Mutational analysis of an antibody Fv against an HTH cro/C1-type domain-containing protein

The target is a bacterial HTH cro/C1-type domain-containing protein.

Target sequence: MIEVTVDFMLLKRKMKSKDLAKEIGITPANLSILKTGKAHGVRFDTLSKICKALDCQPGDLLKYVPDDEDKGEDDEK

Starting Fv, with heavy (HC) and light (LC) chains each numbered sequentially: VH: QVQLVQSGAEVKKPGASVKVSCKAFGYIFTGFPMHWVRQAPGQGLEWVGWIKITTGETNYAQKFQGRVTMTRDTSISTAYMELSRLRSDDTAVYYCAREYLLSNPEEIWGQGTMVTVSS VL: DIQMTQSPSSVSASVGDRVTIACRASESVSILVNWYQQRPGKAPQLLIYAASSLASGVPSRFSGSGSGTDFTLTINSLQPEDFATYYCQQEYTYPLTFGGGTKLEIK

All structures and binding outcomes described here are computational estimates, and none has been measured.

The first variant, HC E106Q in CDR-H3, performs about as well in silico as the starting design, which remains the parent. Neither glutamate nor glutamine makes a consistent contact with the target, so this charge appears to matter little. HC Tyr100 gains packing against target Phe8, without evident benefit.

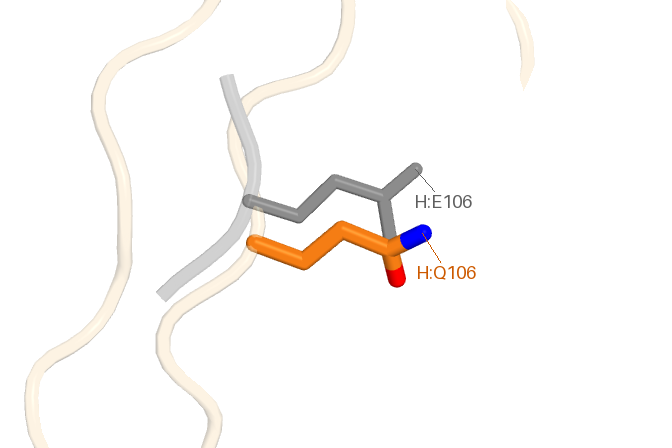
HC E106Q, with the old side chain in gray and the new in orange; target residues, blue in other close-ups, are too distant to be drawn. These views use one predicted model apiece and draw its polar contacts as dashes; the discussion ignores those that don't recur across predictions.

HC Y100D, also in CDR-H3, is a far poorer predicted binder. The parent's tyrosine packs against target Lys12, whereas the aspartate variant cannot be placed reliably on the target. An acid might seem a natural partner for lysine, but the result suggests that the large aromatic ring is more useful here.

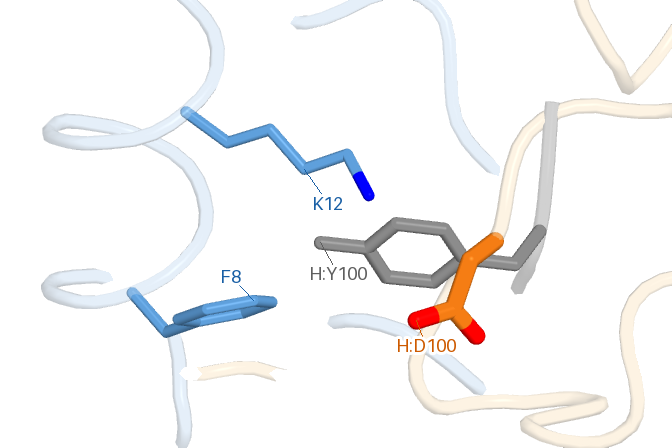
HC Y100D with target Phe8 and Lys12.

The double mutation LC A50V+Y94A underperforms in silico. LC Ala50 in CDR-L2 rests against target Phe8, and LC Tyr94 in CDR-L3 against target Lys14; neither replacement keeps its contact. LC Glu91 also loses its salt bridge to target Lys12 and its backbone hydrogen bond to Lys14, while the HC gives up packing on target Lys12 and gains contacts at Gln57 and Gly59. This suggests a loosened LC side of the interface, although the effects of the two mutations cannot be separated.

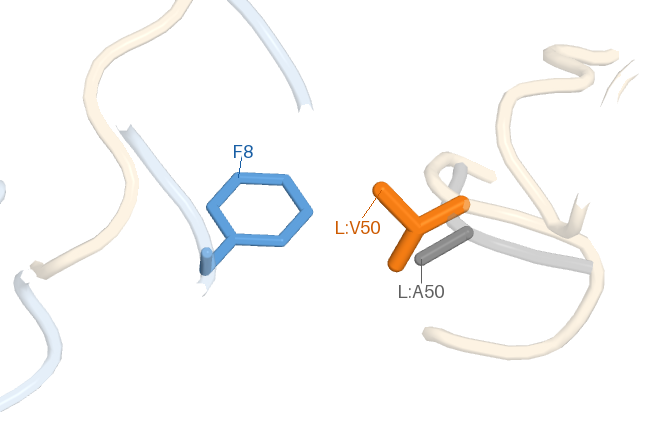
LC A50V with target Phe8.

HC T30V+Y100H is expected to be a weaker binder than the parent. Position 30 in CDR-H1 is peripheral, grazing target Asp55 as threonine and target Gln57 as valine. HC His100 only brushes target Lys12, against which the tyrosine packs, and HC Leu102 loses its packing on target Phe8. The smaller, more polar ring is a plausible cause, but it is not tested alone.

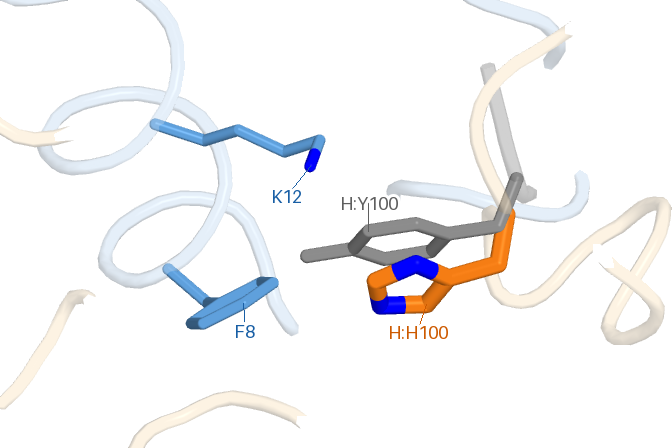
HC Y100H with target Phe8 and Lys12.

In CDR-H3, HC L102F gives a poorer predicted binder. Like leucine, phenylalanine packs against target Thr5 and Phe8 and forms a backbone hydrogen bond to target Asp60. The contacts therefore do not explain the decline.

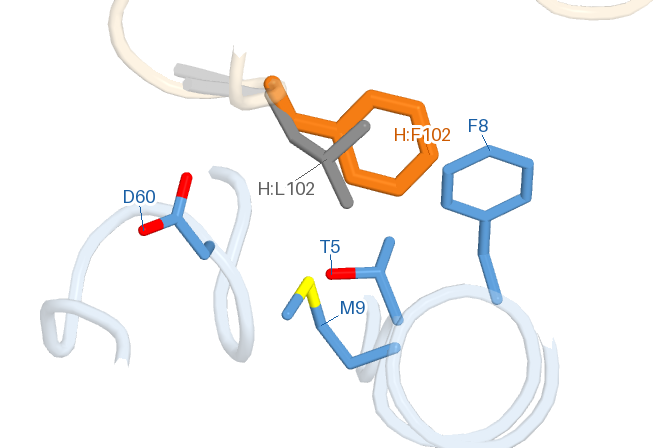
HC L102F with target Thr5, Phe8, Met9 and Asp60.

The LC A50S variant underperforms the parent in silico. Alanine's methyl group lies against target Phe8, whereas serine hardly reaches it. A polar hydroxyl is probably a poor match for this hydrophobic patch on the target helix.

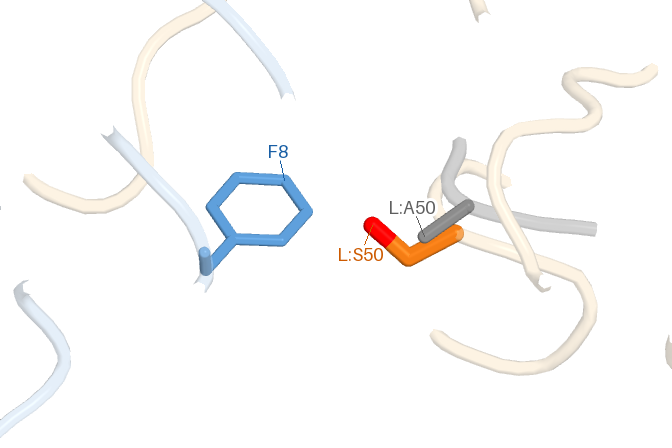
LC A50S with target Phe8.

HC T54R, in CDR-H2, is a better predicted binder and becomes the parent. Threonine makes only marginal contact with target Asp55, while arginine forms a salt bridge with it and a hydrogen bond to the backbone of target Lys52. HC Tyr100 also gains packing on target Phe8. The long, positively charged side chain likely helps by reaching polar partners that threonine is too short to engage.

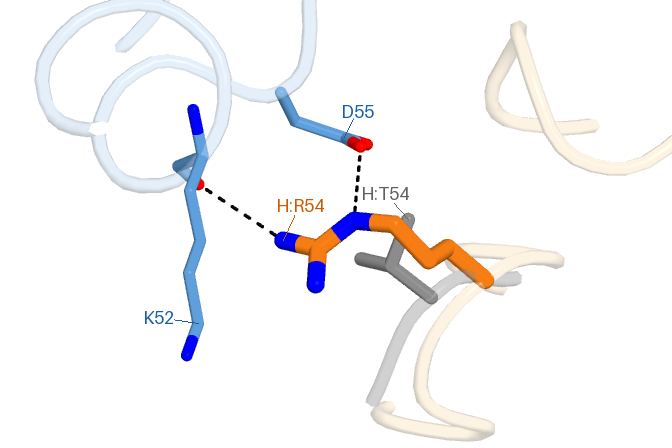
HC T54R with target Lys52 and Asp55.

With HC G31N in CDR-H1, the Fv is expected to be a stronger binder, and the mutation is carried forward alongside HC T54R. Glycine has no persistent contact with the target. Asparagine packs against target Gln57 and hydrogen-bonds to it, a pairing that may be favorable because both amides can donate and accept hydrogen bonds.

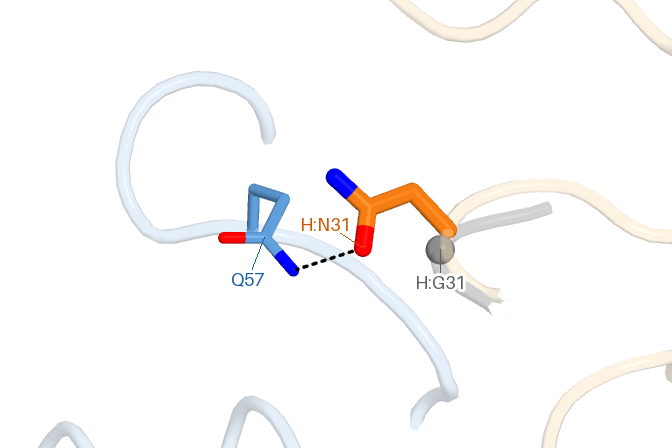
HC G31N with target Gln57.

LC T93Y, in CDR-L3, leaves predicted binding essentially unchanged and is not retained. Threonine and tyrosine both merely skim target Lys14, so the larger ring seems to find no additional surface. The neighboring LC Tyr92 gains packing against target Leu11, with no clear effect on the outcome.

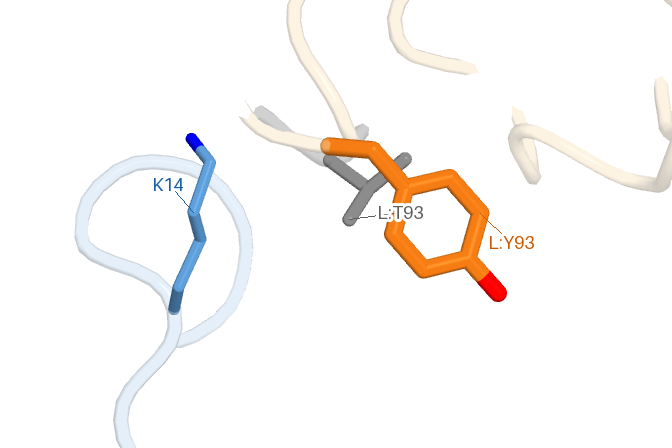
LC T93Y with target Lys14.

HC L101V, in CDR-H3, is a poorer predicted binder. In the current parent, leucine packs against target Met9, Lys12 and Asp60, whereas valine retains only a glancing contact with Asp60. The backbone hydrogen bonds from HC Tyr100 to target Lys12 and from HC Ser103 to target Asp60 disappear, and HC Leu102 trades packing on target Thr5 for Met9 and Asp60. Valine appears too short to fill the site and hold the surrounding loop in place.

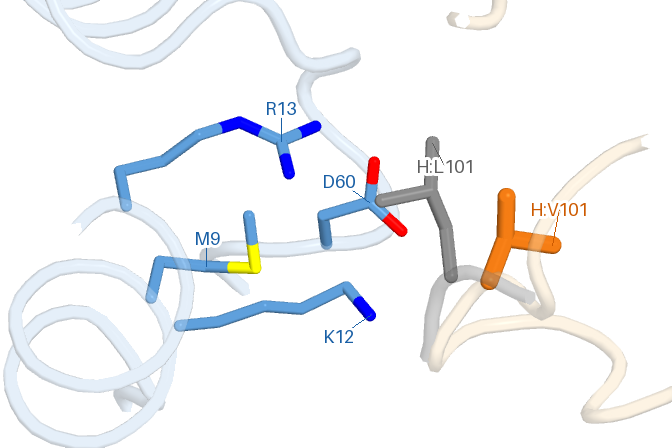
HC L101V with target Met9, Lys12, Arg13 and Asp60.

At the same position, HC L101N underperforms in silico. Asparagine gives up leucine's packing and only grazes target Asp60. Although HC Leu102 gains packing on that aspartate, HC Ser103 loses its hydrogen bonds to it, and HC Tyr100 loses its backbone bond to target Lys12. Since asparagine is roughly leucine-shaped but polar, the two variants together suggest that this site needs both reach and hydrophobicity.

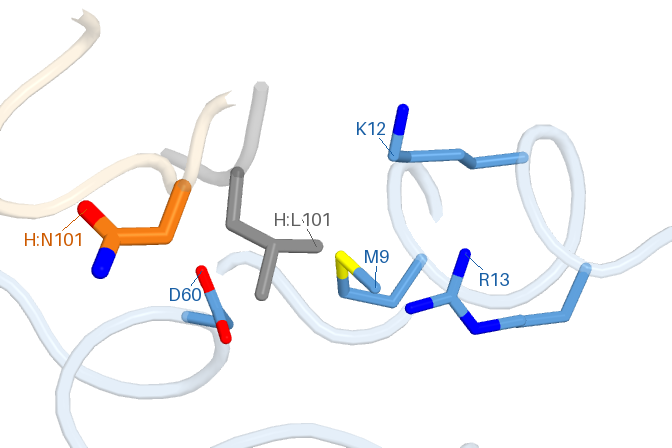
HC L101N with target Met9, Lys12, Arg13 and Asp60.

The combination HC N31D + LC Y94N is expected to bind more weakly than the parent. HC Asp31 scarcely contacts target Gln57, losing both the hydrogen bond and the packing that asparagine provides. LC Asn94 still packs against target Lys14, as tyrosine does. The contacts point toward position 31, but a cost from removing the aromatic ring cannot be excluded.

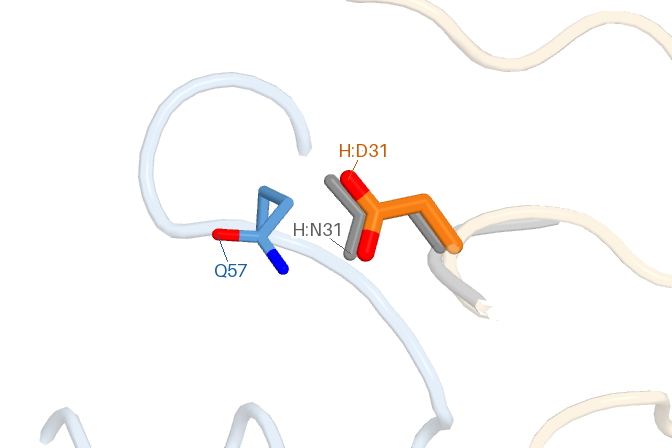
HC N31D with target Gln57.

HC Y100M yields a poorer predicted binder. Tyrosine in this parent packs against target Phe8 and Lys12 and makes a backbone hydrogen bond to Lys12; methionine has only a faint contact with target Asp60. HC Leu101 also shifts from target Met9, Lys12 and Asp60 to Gln57 and Gly59. A flexible hydrophobic chain apparently cannot replace the tyrosine ring in seating CDR-H3, consistent with the aspartate and histidine variants.

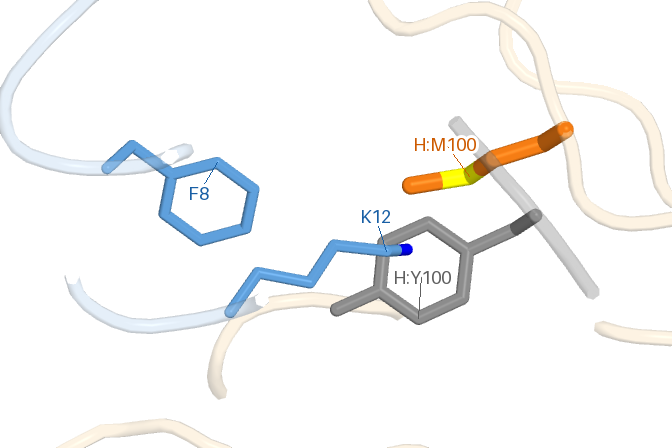
HC Y100M with target Phe8 and Lys12.

HC P33Y + LC L32D is on a par with the parent in silico and is not carried forward. In CDR-H1, tyrosine packs against target Arg13 and Asp55, which proline only brushes in this parent. In CDR-L1, aspartate keeps leucine's contact with target Leu11 but not with Phe8. Packing is also lost between LC Ala50 and target Phe8, and between HC Tyr100 and target Lys12. A gain from the ring may offset the cost of placing a charge beside a hydrophobic patch, though neither mutation is tested alone.

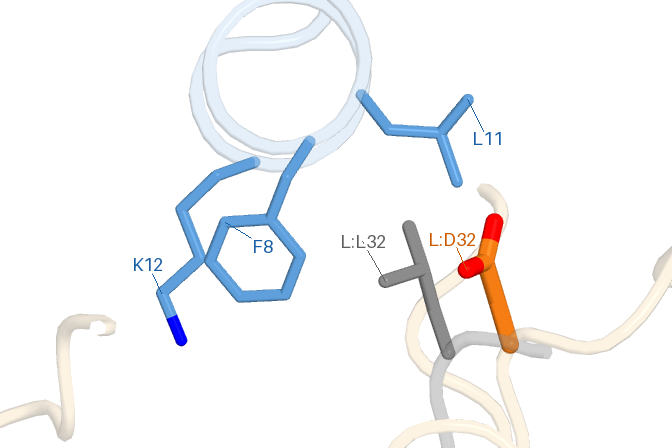
LC L32D with target Phe8, Leu11 and Lys12.

At the same two positions, HC P33W + LC L32M outperforms the parent in silico and replaces it. Where proline makes little contact, tryptophan packs against target Arg13 and hydrogen-bonds to target Asp55. Methionine preserves leucine's packing on target Phe8 and Leu11 and extends it to Lys12. The indole offers a broad face and a hydrogen-bond donor, while methionine is flexible and remains nonpolar, so either or both may account for the gain.

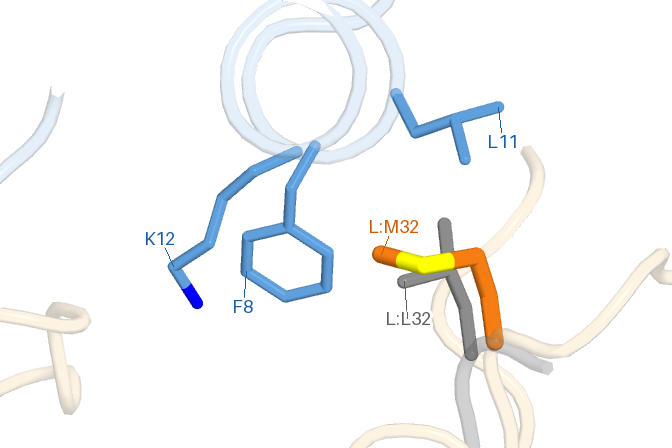
LC L32M with target Phe8, Leu11 and Lys12.

HC W33K+L102A is expected to be a much weaker binder. HC Lys33 loses the tryptophan's contacts and brings a positive charge close to target Arg13. HC Ala102 lacks leucine's packing on target Thr5 and Phe8 and its backbone hydrogen bond to Asp60, which it now only grazes. HC Lys52 gains packing on target Asp55, but charge repulsion and lost hydrophobic contact probably outweigh this, in unknown proportions.

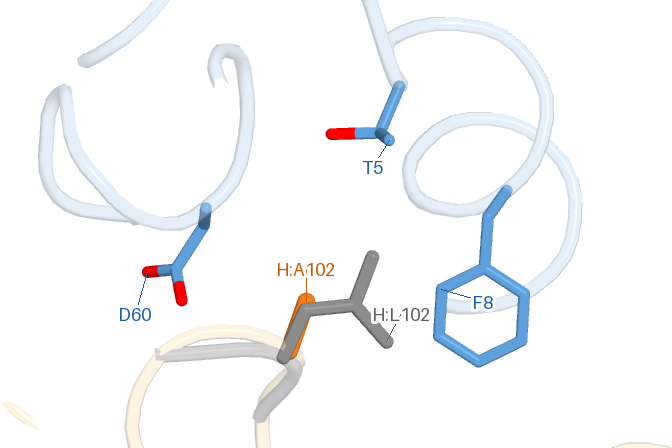
HC L102A with target Thr5, Phe8 and Asp60.

The charge reversal HC E99R, in CDR-H3, underperforms by a wide margin in silico. Glutamate forms a salt bridge with target Arg13, whereas arginine loses it and lies near the positive charge of target Lys12. HC Leu101 and LC Met32 both stop packing against that lysine. This basic stretch of the target evidently suits an acidic partner and likely repels a basic one.

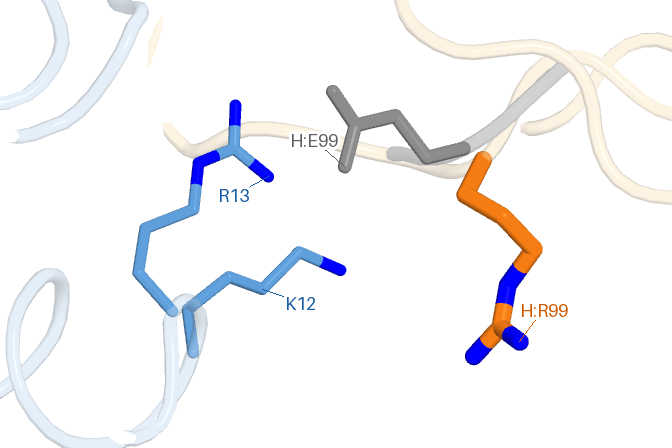
HC E99R with target Lys12 and Arg13.

The best design overall carries HC G31N+P33W+T54R and LC L32M, and is a far better predicted binder than the starting Fv, with a confidently modelled interface.

Final sequence: VH: QVQLVQSGAEVKKPGASVKVSCKAFGYIFTNFWMHWVRQAPGQGLEWVGWIKIRTGETNYAQKFQGRVTMTRDTSISTAYMELSRLRSDDTAVYYCAREYLLSNPEEIWGQGTMVTVSS VL: DIQMTQSPSSVSASVGDRVTIACRASESVSIMVNWYQQRPGKAPQLLIYAASSLASGVPSRFSGSGSGTDFTLTINSLQPEDFATYYCQQEYTYPLTFGGGTKLEIK

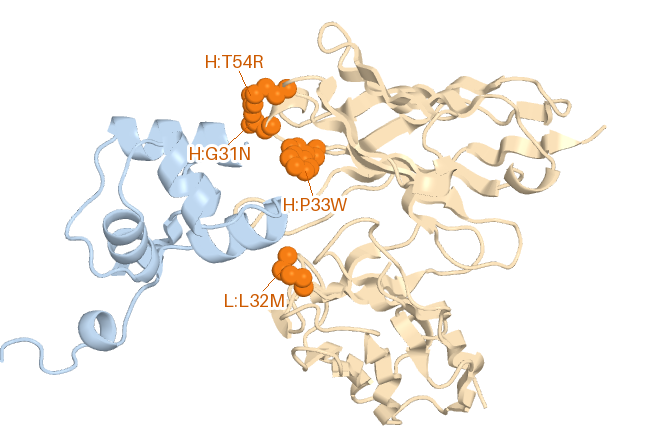
The final complex, with the target in pale blue, the Fv in pale orange and the side chains that differ from the start as orange spheres.

Taken together, the predictions favor a well-fitted aromatic and aliphatic core against the target helix bearing Phe8, Met9, Leu11 and Lys12. HC Tyr100, Leu101 and Leu102 supply much of it, joined by nonpolar LC Met32, small LC Ala50 and aromatic LC Tyr92, while HC Leu102 and Ser103 hydrogen-bond to target Asp60. Around this core they favor complementary charges: HC Glu99 opposite target Arg13, LC Glu91 opposite target Lys12, and HC Arg54 opposite target Asp55. The preferred design also presents an amide at HC 31 to target Gln57, a large aromatic hydrogen-bond donor at HC 33 to target Arg13 and Asp55, and LC Tyr94 to target Lys14, although the benefit of HC Trp33 is seen only together with LC Met32.

The predictions disfavor positive charge near target Lys12 and Arg13, replacement of HC Tyr100, a shorter or polar residue at HC 101, phenylalanine at HC 102 and a hydroxyl at LC 50. Trimming HC Leu102 to alanine is probably also best avoided. The mutations tried at HC 106 and LC 93, which have little or no contact with the target, make no appreciable difference to predicted binding.